# Editing a nanobody against a DUF4406 domain-containing protein

The target is a DUF4406 domain-containing protein from Burkholderia: MKVYLSGPISGIEKGNKPLFDAETVRLRALGYEVINPWELNPEEGADWMECMLVDLPAVKSCHAIALLPGWIFSNGAQMEYITARKYGLVVLHAADIVEEVAA

The starting nanobody, numbered sequentially along its chain: QLQLVESGGGLVQAGGSMRLSCAASGFISGYSMGWHRQAPGKQRELVAKINIVLGGIDDSVKGRFTISRDNTKNTVYLQMNSLKVEDTAVYYCAAIKEGRVTMDYYWGQGTQVTVSS

The predicted pose of the binder on its target:
């Protein structure tokens, strides 16, 4: 099951990368294929729009979107959420994903 | 240079309602807009933000506060219901420009809200 991690980056210490990376490790250990936007666009100084042009197609390619805390306040995460809903992805909060993916 | 002017603050009894307005000197359609508050001895905190697409409300005021925007009037509103003494603060309007890792704010001067018991 392929999951896109979505959450706030702008205005957060280290771009919230520690949370994105920790959740990525945790979810992969549960058997998920995880798309982490920091792995898609690793350059801290990357342009917002250029990141979104990579991120939005990646959302479309997933089966689910996993929302991190604070996503509702993020322009980028909201656009990813809307894209996920448009393409029928399962909408989950990352904190609720605690069991291994079904075989 | 975008300028923001808050209005609508004042004294209100607990349980009452109040509506704040934030008038902008220019177009706000390309900005996220937010309301922040700063109580005595506390740091400024986000209360409500309306992005280009969707709005969000902080959990501490969820169900009591509503944010809205009128891009044709370059105005943002904060409707505050069921006010509590703990809501006493200076309320600031902000226009927010988001980079990937950065967030730039244009602040108003603030309006005082005082909730009496």
């Amino acid at each position: 099951m392929k999951v896109y991690l979505s959450g706030p980056i702008s205005g957060i210490e280290k771009g919230n990368k520690p949370l994105f990376d920790a959740e990525t490790v945790r979810l992969r250990a549960l058997g998920y294929e995880v798309i982490n936007p920091w792995e898609l666009n690793p350059e801290e100084g990357a342009d917002w729009m250029e990141c979104m042009l990579v991120d939005l197609p990646a959302v479309k390619s997933c089966h689910a979107i996993a929302l991190l805390p604070g996503w509702i306040f993020s322009n980028g995460a909201q656009m990813e959420y809307i894209t996920a809903r448009k393409y029928g992805l399962v909408v989950l909060h990352a904190a609720d994903i605690v069991e291994e993916v079904a075989a | 240079q975008l300028q923001l002017v808050e209005s609508g603050g004042g004294l209100v009894q607990a349980g009452g309602s109040m509506r704040l307005s934030c008038a902008a000197s220019g177009f706000i359609s390309g900005y996220s807009m937010g309301w922040h508050r700063q109580a005595p001895g506390k740091q400024r905190e986000l209360v409500a933000k309306i992005n280009i697409v969707l709005g969000g409300i902080d959990d501490s005021v969820k169900g009591r506060f509503t944010i809205s925007r009128d891009n044709t009037k370059n105005t943002v509103y904060l409707q505050m219901n069921s006010l509590k003494v703990e809501d006493t603060a200076v309320y600031y309007c902000a226009a927010i420009k988001e980079g990937r890792v950065t967030m730039d704010y244009y602040w108003g001067q603030g309006t005082q809200v005082t909730v009496s018991s």

All structures and binding outcomes here are computed predictions, not measurements.

## E98Q

Here is the prediction for E98Q: binding is down from the starting design, which remains the parent. In the binder's CDR3, E98 rests against target N75 and hydrogen bonds to it. Glutamine is similar in size but neutral, so the charge may matter, though the variant cannot be placed reliably on the target.

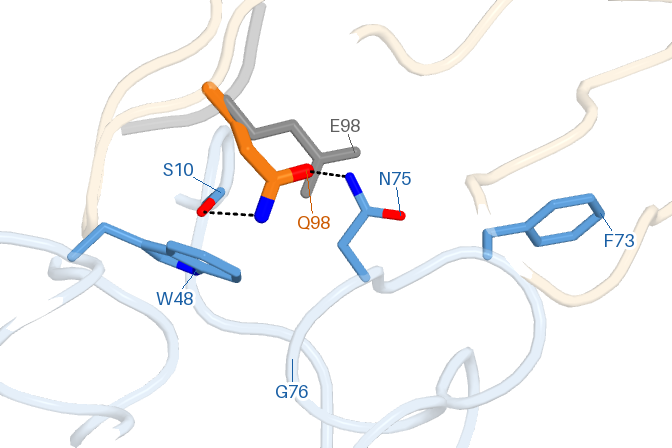
E98Q, with the old side chain in gray, the new one in orange, and target S10, W48, F73, N75 and G76 in blue. Throughout, dashed lines are the polar contacts of just the one model drawn; the text goes by what most predictions agree on, which may be fewer bonds.

## R100N

The R100N variant is assessed next, and its predicted binding is far weaker than the parent's. R100 in CDR3 lies against target W38, N41 and C51 and hydrogen bonds to the backbone of N41 and E43, while its own backbone pairs with target S10. Asparagine is probably too short to span this site, but its placement is uncertain.

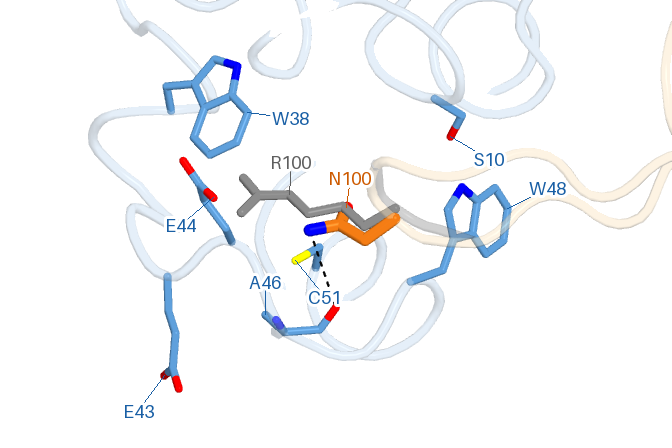
R100N beside target S10, W38, E43 and C51.

## T102I

T102I on the target: a probable impairment, by computation. The binder's T102 only grazes target S10 and G11, and the variant has no dependable bound model, so the contacts do not explain the loss.

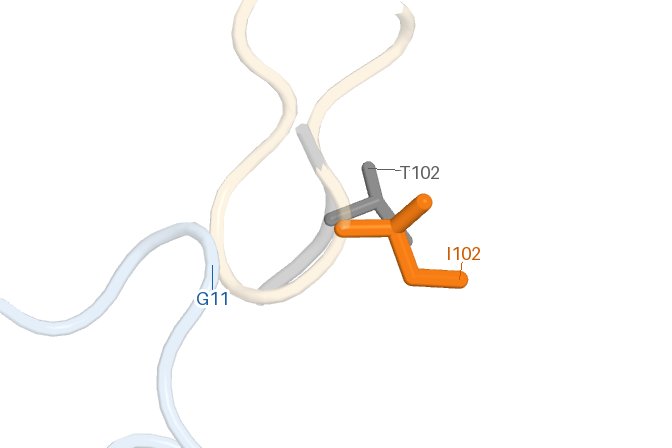
T102I beside target G11.

## R100Q and T102S

R100Q and T102S, applied together, yield a much looser predicted binder. The bound arrangement is unclear, and neither edit can be blamed alone. Losing arginine's reach toward target W38, N41 and E43 is the likelier cause, given R100N.

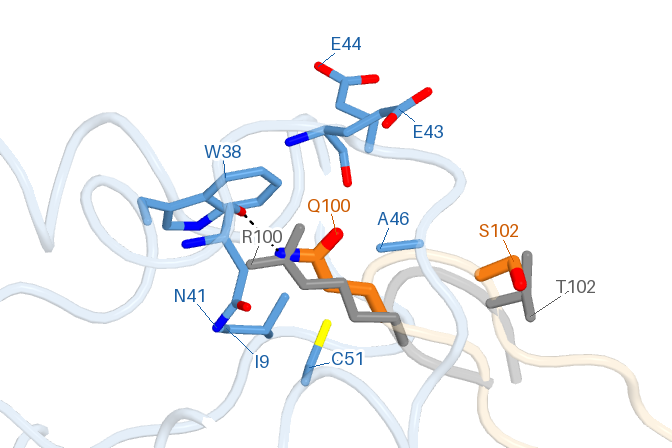
R100Q and T102S with target W38, N41, E43 and C51.

## V53Y

In silico, V53Y should leave affinity about the same. V53 in CDR2 touches target I82. Tyrosine also reaches target M79, and binder N51 gains a hydrogen bond to target N75. The extra contact brings no evident benefit, so valine stays.

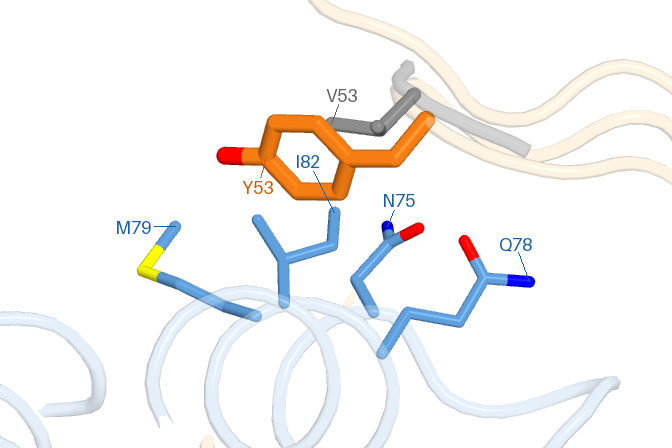
V53Y with target N75, Q78, M79 and I82.

## E98S

The computed call for E98S is that binding is down. Serine is probably too short to reproduce glutamate's contact with target N75, though no reliable complex confirms this. Like glutamine, it also lacks the negative charge.

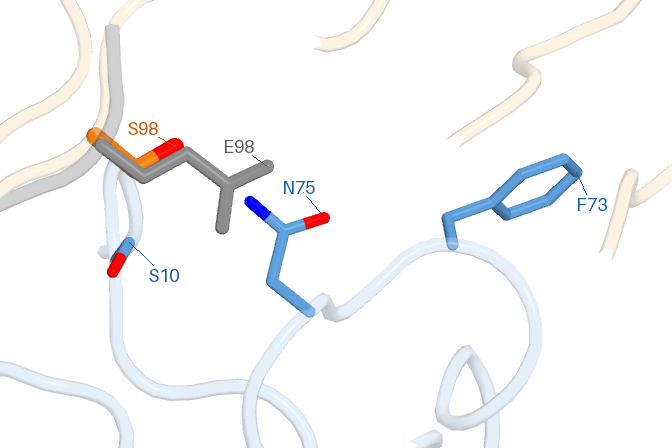
E98S near target S10, F73 and N75.

## N51G

For the N51G variant, modelled binding is stronger than the parent's. N51 in CDR2 sits against target N75 and Q78, hydrogen bonding to Q78. Glycine hardly meets either, while binder L54 gains contact with target I72. Removing the side chain may let the loop settle against this helical surface, which could outweigh a hydrogen bond. This design becomes the parent.

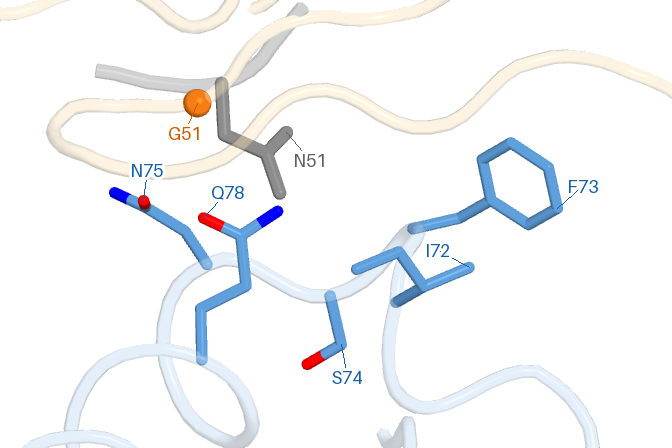
N51G with target I72, F73, N75 and Q78.

## D58I and R100S

D58I with R100S: a large predicted impairment. D58 in CDR2 only brushes target F73, whereas R100 is extensively engaged around target W38. The variant's position on the target is uncertain, but the result matches the other designs that lose this arginine.

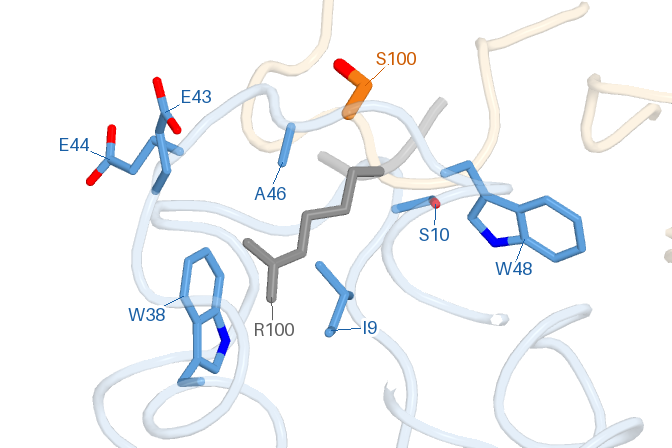
R100S beside target S10, W38, E43 and E44.

## I52F and L54G

I52F and L54G, applied to CDR2, yield a tighter predicted binder. F52 keeps isoleucine's packing and backbone hydrogen bond with target N75 and adds contact with target W48. G54 gives up leucine's contacts with target I72, Y81 and I82 and the backbone hydrogen bond to Q78, while binder V53 now meets target Q78 and M79.

The aromatic ring, a more flexible loop, or both could be responsible. Both edits pass into the new parent.

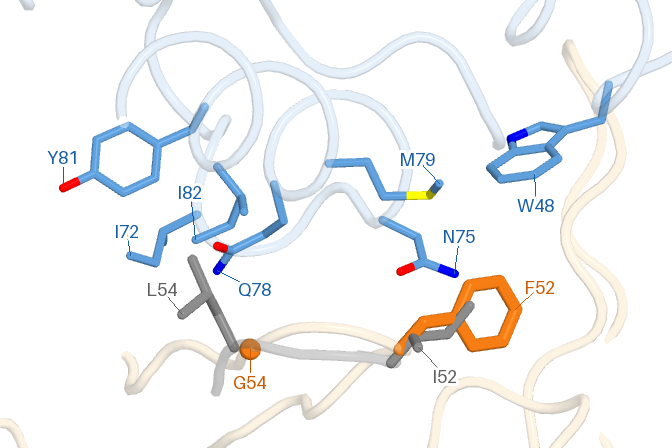
I52F and L54G with target W48, N75, Q78, M79 and I82.

## S32A and G56P

In silico, S32A with G56P should lower affinity sharply. Position 32 in CDR1 only skims target N75, before and after. In CDR2, proline loses glycine's light contact with target I72, F73 and Q78. Binder F52 gains target M79, but V53 loses target Q78 and M79. Proline's rigid ring may reshape the loop, although the edits are not separated.

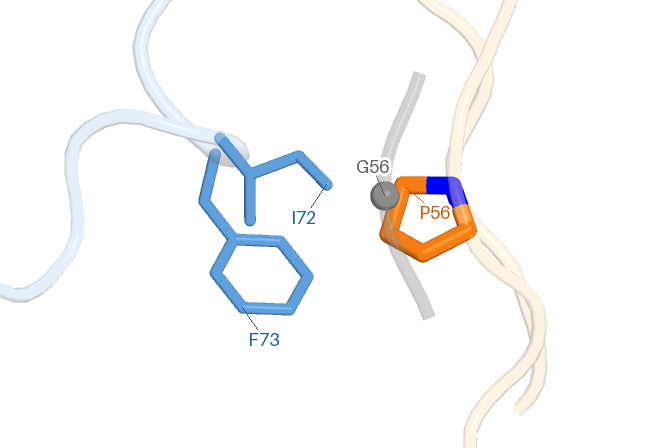
G56P near target I72 and F73.

## V53F and V101I

Here is the prediction for V53F with V101I: binding is flat. F53 retains target M79 and I82 and trades Q78 for N75. In CDR3, I101 does what valine does, pairing with the backbone of target G11 and leaning on target W38 and E44. Both positions seem to tolerate extra bulk, and neither edit is kept.

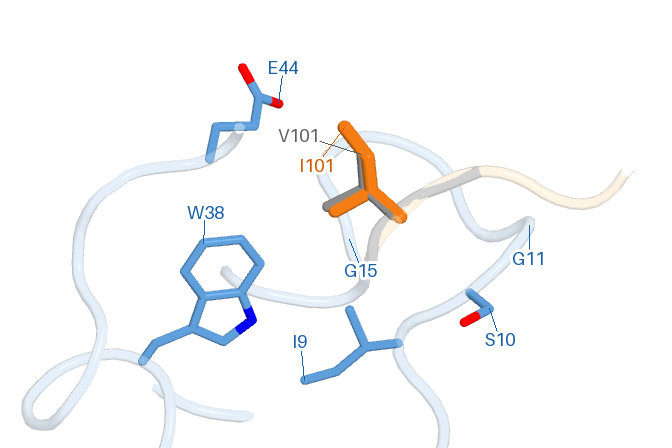
V101I with target G11, G15, W38 and E44.

## M103A

The M103A variant is expected to bind more strongly than the parent. M103 in CDR3 presses on target S10, while alanine scarcely reaches S10 or G11. Binder E98 now packs against target S10, and V101 against target G15, suggesting that the smaller residue lets its neighbors approach this target loop. The edit is carried forward.

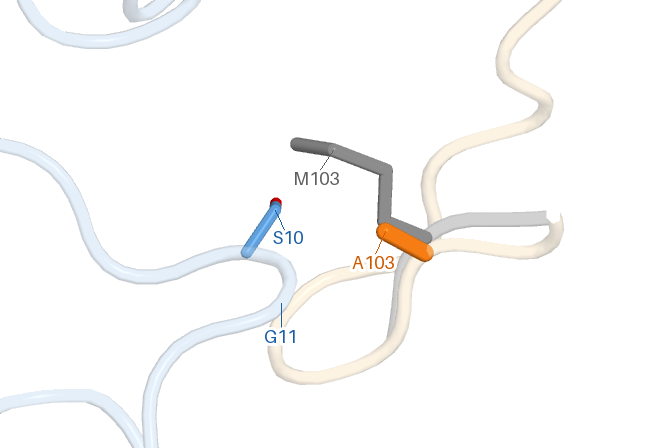
M103A beside target S10 and G11.

## F52G

F52G on the target: a probable impairment in the model. Glycine loses both the packing and the backbone hydrogen bond with target N75. A bulky side chain may hold the backbone where that bond can form, as both isoleucine and phenylalanine make it. F52 stays.

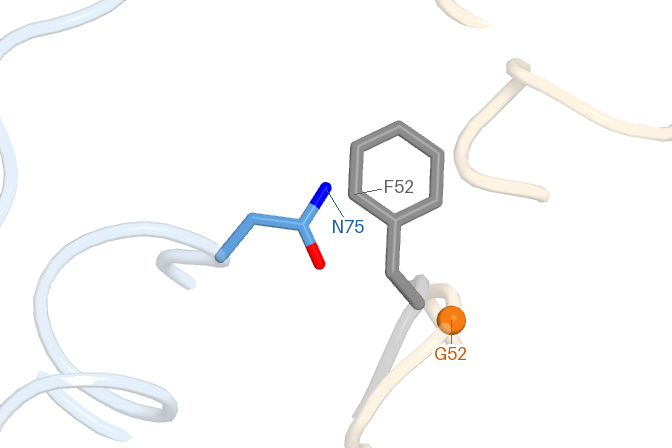
F52G beside target N75.

## I57F and D58I

I57F and D58I together yield a binder predicted to be about equivalent to the parent. Both CDR2 positions have only glancing contact with target F73, before and after, so they appear peripheral. Neither edit is kept.

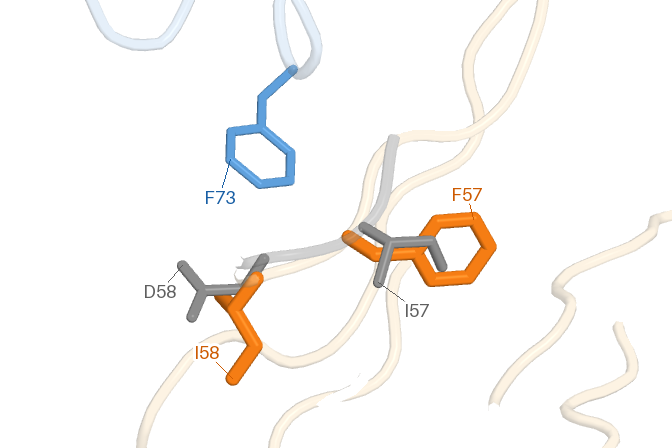
I57F and D58I near target F73.

## G51K and I57L

In silico, G51K with I57L should lower affinity greatly. Lysine presses against target N75, and binder F52 loses its backbone hydrogen bond to that residue. L57 stays at the margin, near target I72 and F73. Crowding at position 51 would fit the earlier gain from N51G, though this pair does not isolate it.

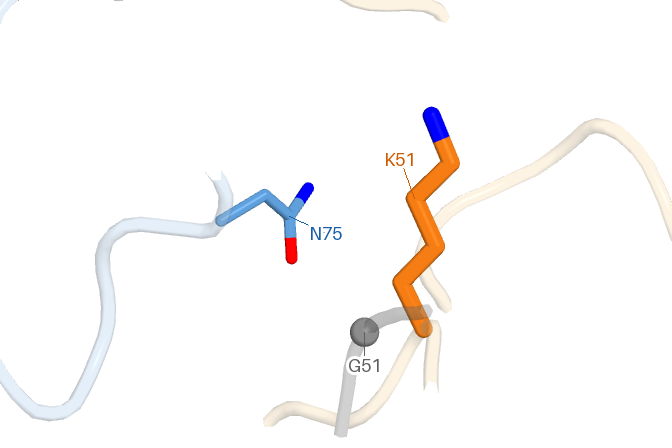
G51K beside target N75.

## G56L

The computed call for G56L is that binding is far down. Leucine makes firmer contact than glycine with target I72 and F73. However, binder L46 and K49 lose their packing against F73, and E98 loses its hydrogen bond to target N75. The added bulk seems to push established contacts apart.

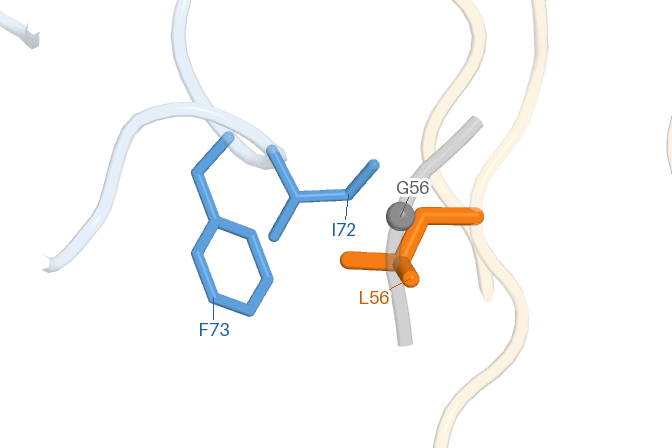
G56L with target I72 and F73.

## S32I

For the S32I variant, predicted binding is far weaker than the parent's. In this parent, S32 hydrogen bonds to target N75. Isoleucine touches N75 but has no hydroxyl to offer it. The hydrogen bonds from binder E98 to N75 and from K49 to the backbone of target F73 also disappear, suggesting that a bulky nonpolar group disrupts this polar cluster.

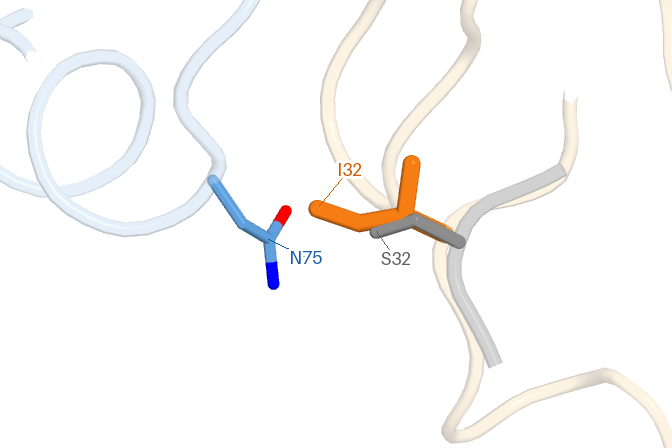
S32I beside target N75.

## The design with N51G, I52F, L54G and M103A

The best design carries N51G, I52F, L54G and M103A. It is predicted to bind far better than the start, and its interface is modelled with confidence.

Its sequence is: QLQLVESGGGLVQAGGSMRLSCAASGFISGYSMGWHRQAPGKQRELVAKIGFVGGGIDDSVKGRFTISRDNTKNTVYLQMNSLKVEDTAVYYCAAIKEGRVTADYYWGQGTQVTVSS

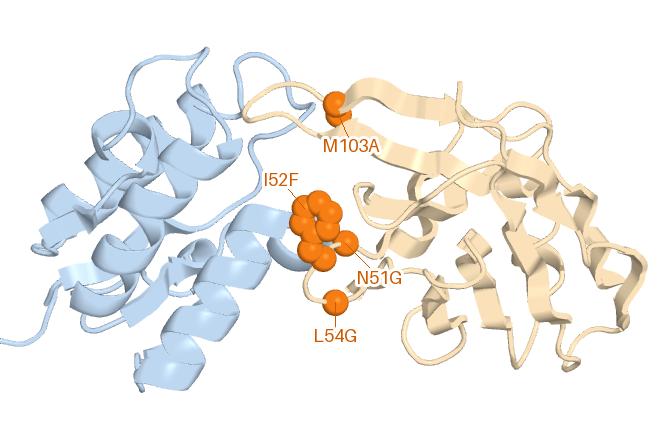
The whole final complex, with the target in pale blue, the binder in pale orange and the side chains that differ from the start as orange spheres.

## What this target wants from a binder

The predictions favor a CDR3 whose backbone, from G99 to V101, hydrogen bonds to target S10 and G11. Arginine at binder position 100 supplies the reach to target W38, N41, E43 and C51, and every design that replaces it fares far worse. Valine suffices at 101, threonine is preferred to isoleucine at 102, and alanine to methionine at 103.

Around target N75, the models favor hydrogen bonds from a small polar S32, an acidic E98 and the backbone of a bulky residue at 52. A hydrophobic residue at binder position 53 covers target M79 and I82, with no evident gain from an aromatic ring. Framework L46 and CDR2 K49 hold target F73, though neither is tested by an edit.

Elsewhere in CDR2, the predictions favor leaving room, with glycine at 51 and 56, and at 54 when paired with F52. They argue against shortening R100, removing E98's charge, or adding bulk at 32, 51 or 56, where a new local contact can come at the expense of the hydrogen bonds around target N75.